# Substitutions in a nanobody modelled against an IS30-like helix-turn-helix domain

The target was a transposase IS30-like helix-turn-helix (HTH) domain-containing protein from Eubacteriales, and the sequence used may represent a single domain of it.

Target sequence: MENKEKKTKHTRLKYADRIEIQRLIEEGCTKTEIAEKIGVHFSTIYREIIRGGTPYSADEAQRRLTGE

Starting nanobody (VHH) sequence: QVQLVESGGGLVQAGGSLRLSCAASGYGFDRYVMGWFRQAPGKEREGVAAMNARGTRTLYADSVKGRFTISRDKGKNTVYLQMDSLKPEDTATYYCAAATVLENFKGYEQWGQGTQVTVSS

Modelled complex:
Amino acid sequence: MENKEKKTKHTRLKYADRIEIQRLIEEGCTKTEIAEKIGVHFSTIYREIIRGGTPYSADEAQRRLTGE
Amino acid sequence: QVQLVESGGGLVQAGGSLRLSCAASGYGFDRYVMGWFRQAPGKEREGVAAMNARGTRTLYADSVKGRFTISRDKGKNTVYLQMDSLKPEDTATYYCAAATVLENFKGYEQWGQGTQVTVSS
């Protein structure tokens, strides 16, 4: 039953993480690749992409955390 | 939001070539993944080709590899599909679409109206 390694960090995404996510999206990384590079679970990236809008915006994602 | 308009479709003989264009207007073209899809009557829409925002990664359906080439021109906010060695099975309405993340032809949220390509035998 092993899903995947528990080496991912369990910290909340910070603004710096969101800037890196934006860069990785532009480079064409998949959600799985982004999760690996940032060091978080896939579900964190999945929800983050939705939060950041289309096209993904680190600033929009950060803003929506607090104000929806 | 980006608005997408396809052009360049038409009737062509098998073995021929066409180049489709997709003009994008609105905000954020340079940050979208762009893709081409097609749909023949009675069939589900399928992905054909896609390219990340930077133009450094591409995806192609197996059925078009080596025959179709996606490209983009940032100066004209346009994405292209060069279609060579066309076959009757390539007959379909072709759609341009935009997404946030490069995935296996999933997550496309903005769509053009389509342009018809007909390949006669």

The site examined comprised the target's helical residues Gln22, Arg23, Ile25, Glu26, Glu27, Lys31, Glu33 and Ile49, together with the loop segments Gly28 to Thr30 and Gly53 to Ser57. Both chains are numbered sequentially, without an antibody numbering scheme.

All structures and effects on binding were computed, and none has been tested experimentally. In each round, substitutions were made in the parent, meaning the best nanobody so far, and the variant was compared with it. The first parent was the starting design, which could not be placed on the target with confidence.

## 1. Y32F + T100S

Y32F in CDR1 and T100S in CDR3 left predicted binding essentially unchanged. The first substitution removed a hydroxyl from an aromatic ring, and the second removed a methyl group while keeping a hydroxyl. Like the parent, the variant had no well-defined binding mode, so neither position could be assigned contacts. The starting design remained the parent.

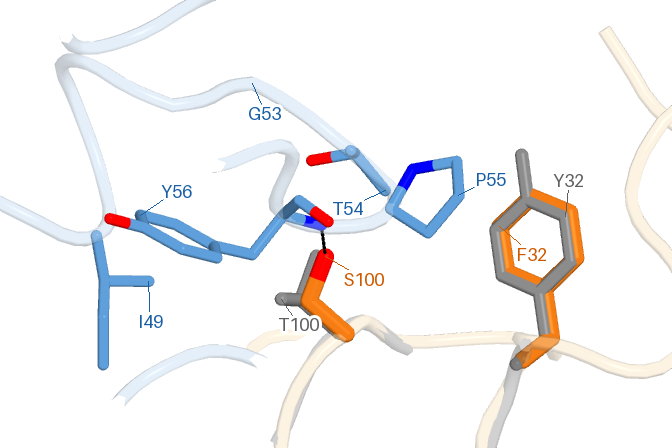
Y32F + T100S near target Ile49 and Gly53 to Tyr56, with old side chains in gray, new ones in orange and target residues in blue. Dashes in these pictures mark polar contacts in a single prediction; the text follows the consensus of the predictions, so the two can differ.

## 2. Y32F + A53H

When Y32F was paired with A53H in CDR2, predicted binding was reduced. Histidine put an imidazole ring in place of a methyl group. Y32F had also been present in the neutral pair of round 1, which cast some suspicion on His53, but neither was tested alone and the placement remained uncertain. The pair was dropped.

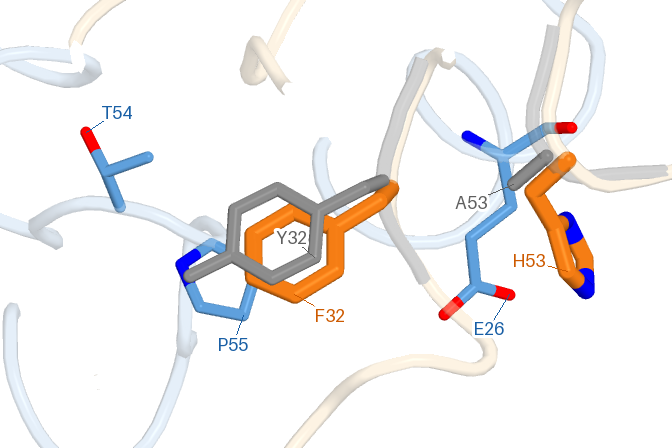
Y32F + A53H with target Glu26, Thr54 and Pro55.

## 3. R57W + L102V

The variant carrying R57W in CDR2 and L102V in CDR3 was predicted to bind worse. It exchanged a flexible cation for a bulky indole and shortened an aliphatic side chain. Neither variant nor parent docked convincingly, leaving no contacts to explain the loss, and both substitutions were discarded.

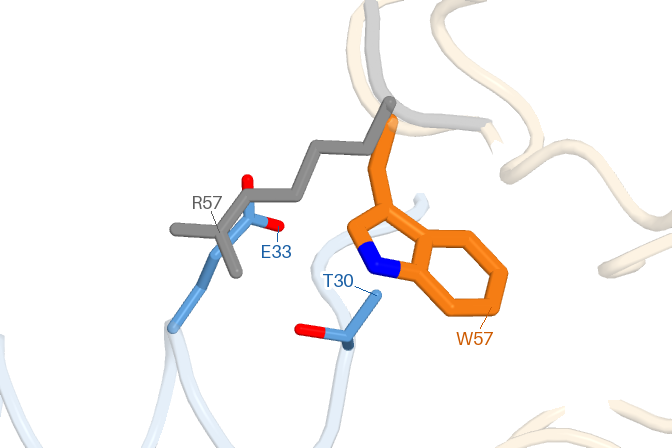
R57W near target Thr30 and Glu33, with the earlier binder superposed on the new pose.

## 4. L102K

Computed binding went down with L102K alone. The substitution placed a positive charge at a hydrophobic CDR3 position. This suggested that lysine suited the position less well than leucine, although no reliable complex was available to show why. Leu102 stayed in the parent.

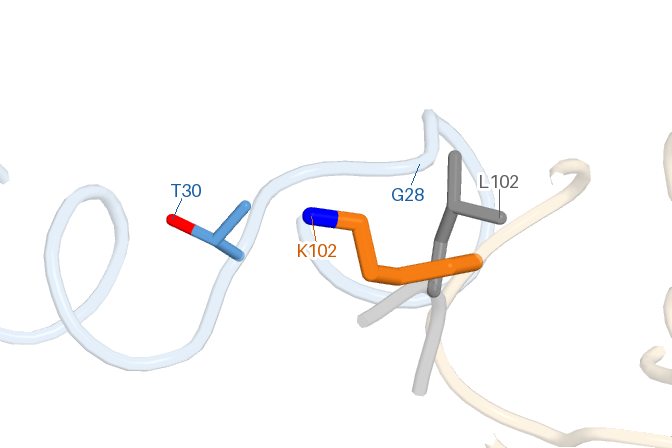
L102K beside target Gly28 and Thr30.

## 5. T100L + E103D

Together, the CDR3 substitutions T100L and E103D were predicted to destabilize the complex. Leucine added nonpolar bulk, while aspartate kept the negative charge on a shorter side chain. The orientation on the target was still unresolved, and the loss could not be traced to either substitution. Neither was retained.

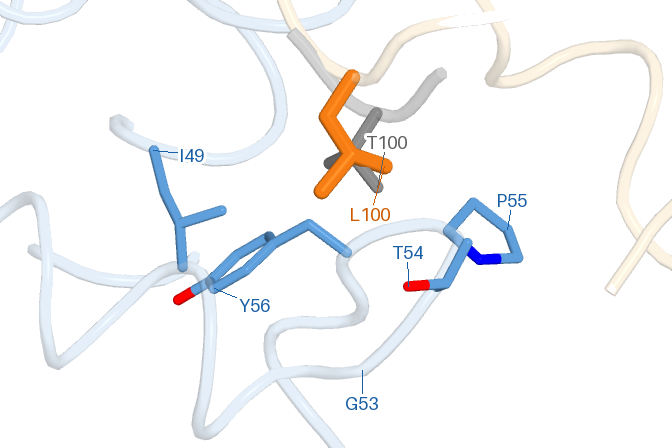
T100L with target Ile49 and Gly53 to Tyr56.

## 6. N52Y + V101W

Introducing N52Y in CDR2 and V101W in CDR3 reduced predicted binding. Both replaced compact side chains with large aromatic ones. Such rings can bury considerable surface when there is room for them, but here they yielded no dependable pose from which to judge their fit. The parent was kept.

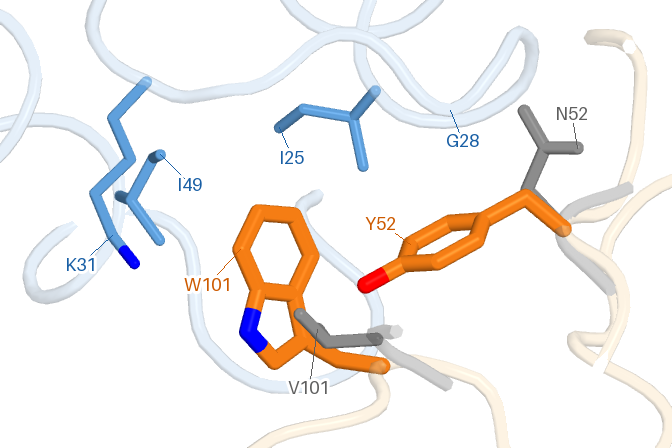
N52Y + V101W near target Ile25, Gly28, Lys31 and Ile49, with the earlier binder superposed on the new pose.

## 7. R57N + L102I

R57N + L102I also lowered computed binding. Asparagine removed a charge from CDR2, and isoleucine moved the branch point of a CDR3 side chain closer to the backbone. As in round 3, loss of Arg57 coincided with a β-branched residue at 102, so the two effects could not be separated. The variant lacked a credible placement and was set aside.

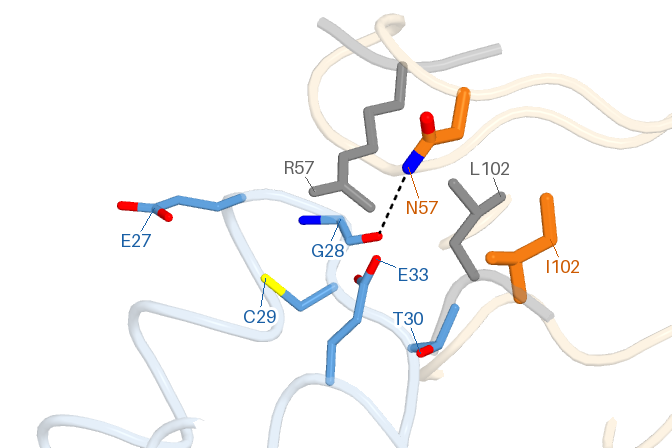
R57N + L102I with target Glu27 to Thr30 and Glu33.

## 8. N52S + L102F

With N52S in CDR2 and L102F in CDR3, predicted binding was greatly improved. The nanobody now adopted a defined pose, in which its Ser52 formed a hydrogen bond with the backbone of target Glu27 and its Phe102 rested against target Gly28.

Both residues thus met the place where a target helix gives way to a loop. A short hydroxyl side chain can approach the main chain closely, and glycine, having no side chain, leaves a surface on which a flat ring can lie. Either feature may have helped, since the substitutions were not tested separately. This variant became the parent.

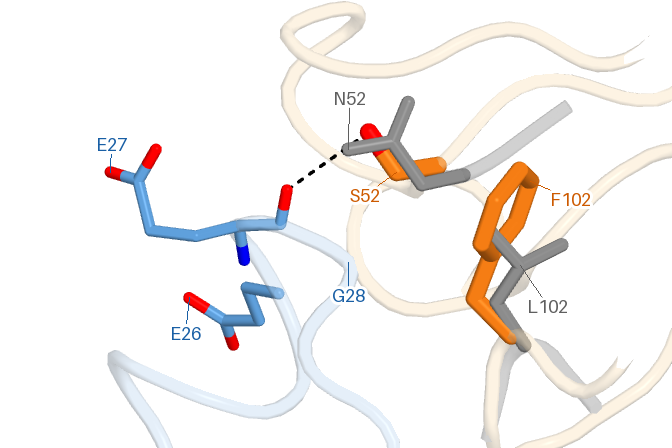
N52S + L102F with target Glu26, Glu27 and Gly28.

## 9. R31Y + R54S

The modelled interface deteriorated sharply with R31Y in CDR1 and R54S in CDR2. In the parent, the nanobody's Arg31 had packed against target Glu26 and Pro55, formed a salt bridge with Glu26 and hydrogen-bonded to the Tyr56 backbone. Its Arg54 had lain against target Glu26 and Glu27, forming salt bridges with both and a main-chain hydrogen bond with Glu26.

The variant no longer had a defined pose. Removing both cations from this acidic patch was a plausible cause, although their separate shares were unknown. Both arginines were kept.

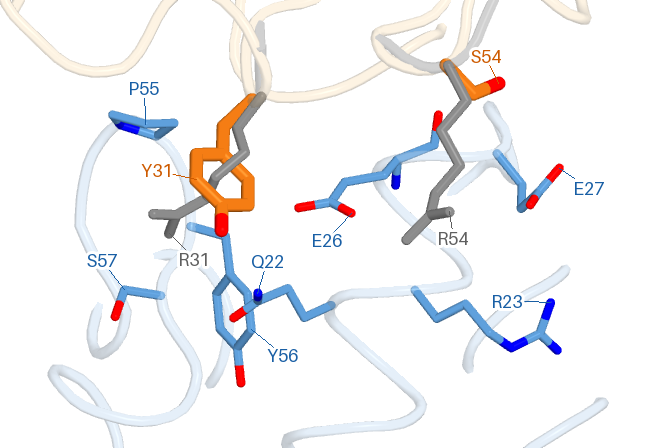
R31Y + R54S near target Gln22, Arg23, Glu26, Glu27 and Pro55 to Ser57, with the variant superposed on the parent's pose.

## 10. N104G

N104G in CDR3 was predicted to stabilize the complex. Neither asparagine nor glycine made a persistent contact with the target, so direct interactions did not explain the gain. Glycine permits backbone angles that are unfavorable for other residues, and it may have eased the loop conformation next to the nanobody's Phe102 and Glu103. The substitution was carried forward into the new parent.

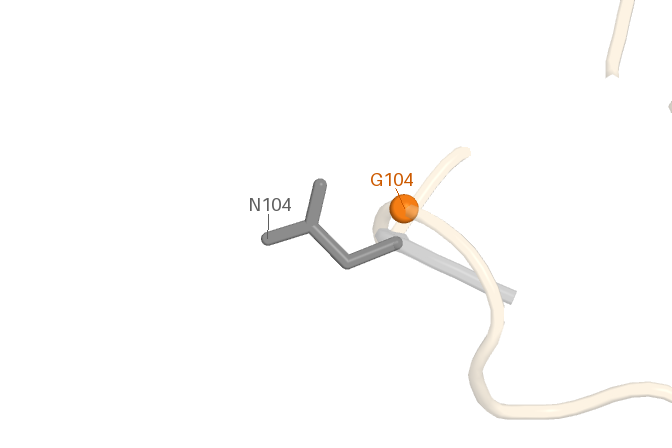
N104G, with no target residue close enough to be drawn.

## 11. R31K

Predicted binding was about the same after R31K in CDR1. In the current parent, Arg31 packed against target Glu26 and Pro55 and hydrogen-bonded to the Tyr56 backbone. Lysine preserved the Pro55 packing and formed a salt bridge with Glu26, but lacked the bond to Tyr56. The exchange appeared to balance out, suggesting that either long, basic side chain could serve here. The parent kept Arg31.

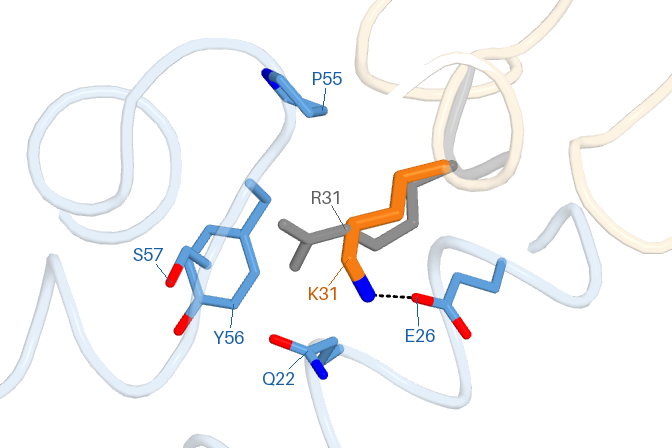
R31K with target Gln22, Glu26 and Pro55 to Ser57.

## 12. A99G

A99G, near the start of CDR3, made computed binding go down. Position 99 had no lasting contact with the target before or after, but contacts shifted elsewhere. The nanobody's Thr100 gained a hydrogen bond to target Thr54, while its Ser52 lost the bond to the target Glu27 backbone. Added flexibility at the base of the loop may have altered how the nanobody sat. Ala99 was retained.

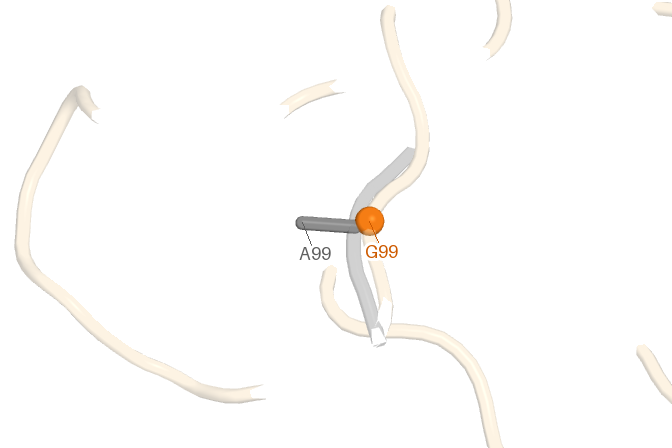
A99G, with no target residue within drawing range.

## 13. S52H

The single CDR2 substitution S52H was predicted to destabilize the complex severely. Ser52 had hydrogen-bonded to the backbone of target Glu27, whereas with histidine the nanobody could no longer be positioned reliably. The ring was probably too large for so close an approach. A preference for a small residue was also consistent with the uncertain poses of the Asn52 and Tyr52 designs, though those differed elsewhere too. Serine was kept.

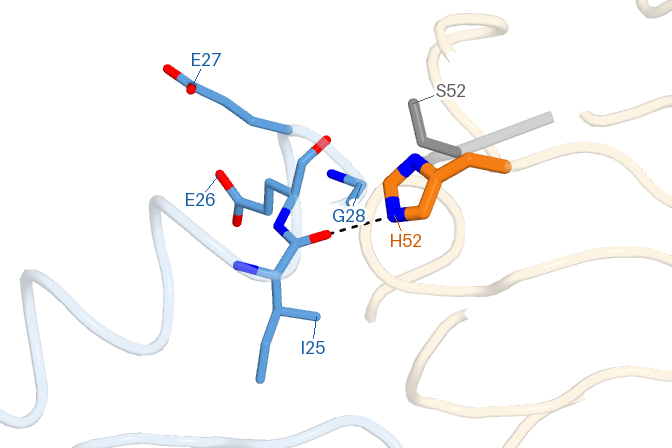
S52H with target Ile25 to Gly28.

## 14. K106E

K106E in CDR3 produced no appreciable change in predicted binding. Neither the lysine nor the glutamate engaged the target consistently. Tolerance of a full charge reversal suggested that this side chain contributed little to recognition, and the parent remained as it was.

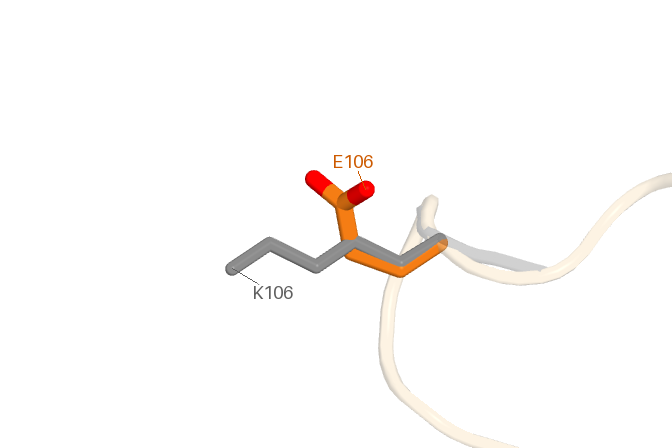
K106E, with no target residue near enough to appear.

## 15. T56M

The T56M variant, altered in CDR2, was predicted to bind worse. The nanobody's Thr56 had formed a hydrogen bond with the backbone of target Glu27, and methionine merely packed against that residue. Nonpolar contact with a glutamate was apparently poor compensation for a hydroxyl that satisfied a main-chain group. The substitution was not adopted.

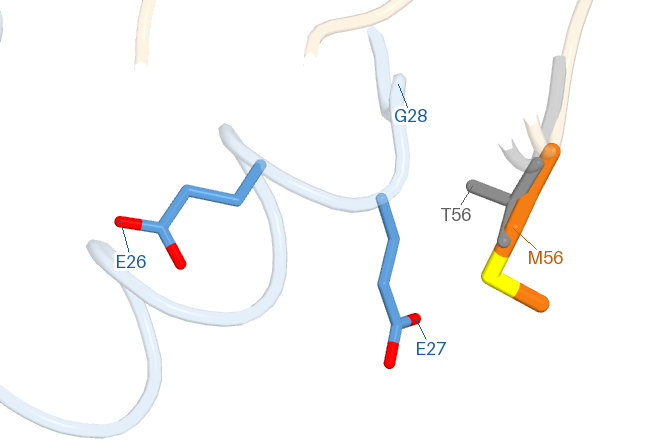
T56M with target Glu26, Glu27 and Gly28.

## 16. G28R + T56L

Combining G28R in CDR1 with T56L in CDR2 reduced predicted binding. The nanobody's Gly28 had only grazed target Pro55, and arginine packed against it. Leu56, like methionine before it, traded the hydrogen bond to the target Glu27 backbone for packing on that residue. The salt bridge from nanobody Arg54 to target Glu26 also disappeared.

The resemblance to round 15 pointed to the missing hydroxyl as a likely contributor, while the effect of G28R itself remained unresolved. Neither substitution was kept.

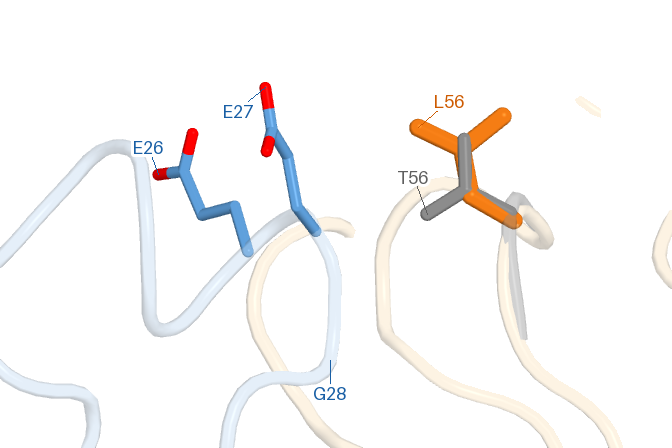
T56L with target Glu26, Glu27 and Gly28.

## 17. R31F + E103L

Computed binding fell steeply with R31F in CDR1 and E103L in CDR3. The parent's Arg31 had contacted target Glu26, Pro55 and the Tyr56 backbone. Its Glu103 had packed against target Thr30 and Lys31, making both a salt bridge and a backbone hydrogen bond with Lys31.

Neither nonpolar side chain could reproduce those polar interactions, and the variant had no trustworthy pose. Either substitution, or both, could have been responsible, and the pair was discarded.

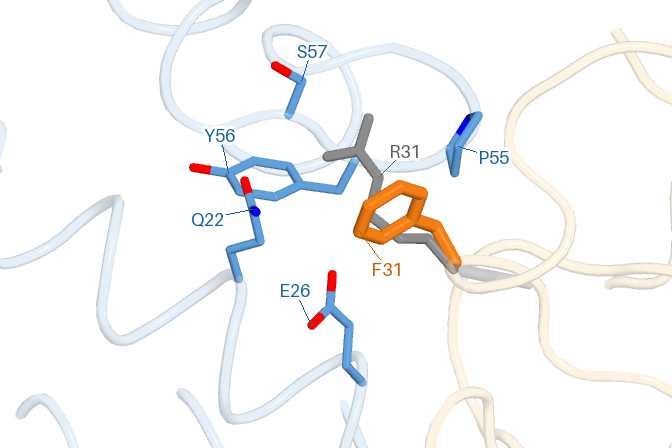
R31F near target Gln22, Glu26 and Pro55 to Ser57, with the variant superposed on the parent's pose.

## 18. R54Y + E103W

R54Y in CDR2 and E103W in CDR3 caused a large reduction in predicted binding. The parent's Arg54 had paired with target Glu26 and Glu27, and its Glu103 with target Lys31. With bulky, uncharged rings at both positions, the binding mode became indeterminate. As in rounds 9 and 17, loss of charge complementarity was a reasonable explanation, although crowding may have added to it. The parent was retained.

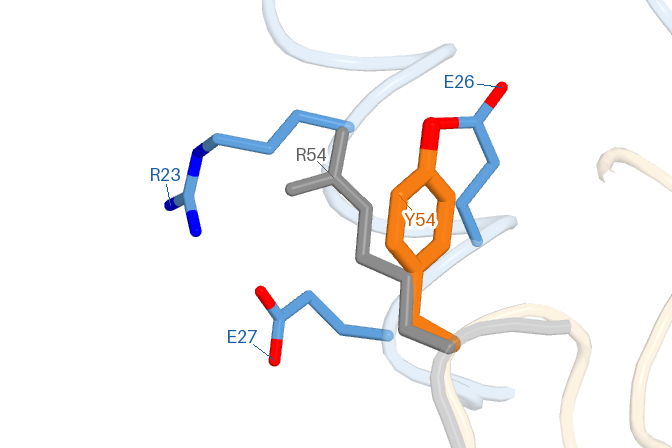
R54Y near target Arg23, Glu26 and Glu27, with the variant superposed on the parent's pose.

## 19. V33T + T100V

The modelled interface improved with V33T in CDR1 and T100V in CDR3. Each substitution exchanged a methyl and a hydroxyl group with little change in shape. Nanobody position 33 made no regular target contact in either form. Thr100 had packed against target Tyr56, whereas Val100 packed against target Thr54, and the nanobody's Arg54 gained contact with target Arg23.

A small adjustment in fit may have accounted for the gain, but it could not be assigned to either substitution. Both were carried forward.

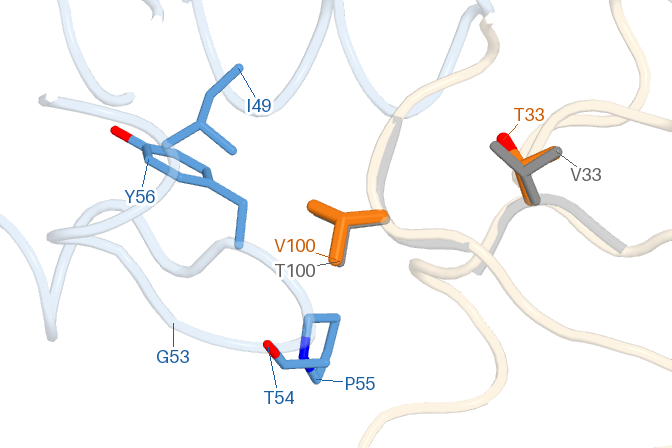
V33T + T100V with target Ile49 and Gly53 to Tyr56.

## Final design and preferences of the target

The best design carried V33T + N52S + T100V + L102F + N104G. It was predicted to bind far better than the starting nanobody, and its interface was modelled with moderate confidence.

Final nanobody sequence: QVQLVESGGGLVQAGGSLRLSCAASGYGFDRYTMGWFRQAPGKEREGVAAMSARGTRTLYADSVKGRFTISRDKGKNTVYLQMDSLKPEDTATYYCAAAVVFEGFKGYEQWGQGTQVTVSS

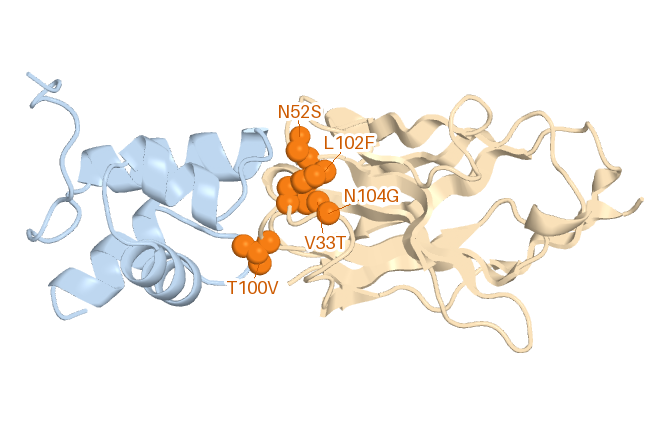
The whole final complex, with the target in pale blue, the nanobody in pale orange and side chains that differ from the start as orange spheres.

At the end of the target helix bearing Glu26 and Glu27, the predictions favored small hydroxyl side chains that reached the main chain. Nanobody Ser52 and Thr56 both hydrogen-bonded to the Glu27 backbone, and single substitutions supported the importance of each. Nanobody Ala53 and Arg54 added main-chain bonds to target Glu26.

The models also favored complementary charges, with nanobody Arg54 facing target Glu26 and Glu27, Arg57 facing Glu33, and Glu103 facing Lys31. These positions were varied only in pairs, so their individual weights remained uncertain.

Nonpolar packing came from CDR3. Phe102 lay on target Gly28, Val101 met target Ile25, Thr30, Lys31 and Ile49, and Val100 touched target Thr54. The target loop from Thr54 to Tyr56 was also held by the nanobody's Gln1, Tyr27, Arg31 and Tyr32, with lysine serving about as well as arginine at 31. Away from direct contact, the predictions preferred glycine at 104 and alanine at 99, and accepted either charge at 106.

Overall, the predictions argued against a bulky residue at 52, hydrophobic replacements at 56, lysine at 102, and removal of the charges at 31, 54, 57 and 103. They favored small hydrogen-bonding residues against the target's exposed backbone, flanked by matched charges and a closely fitting hydrophobic CDR3.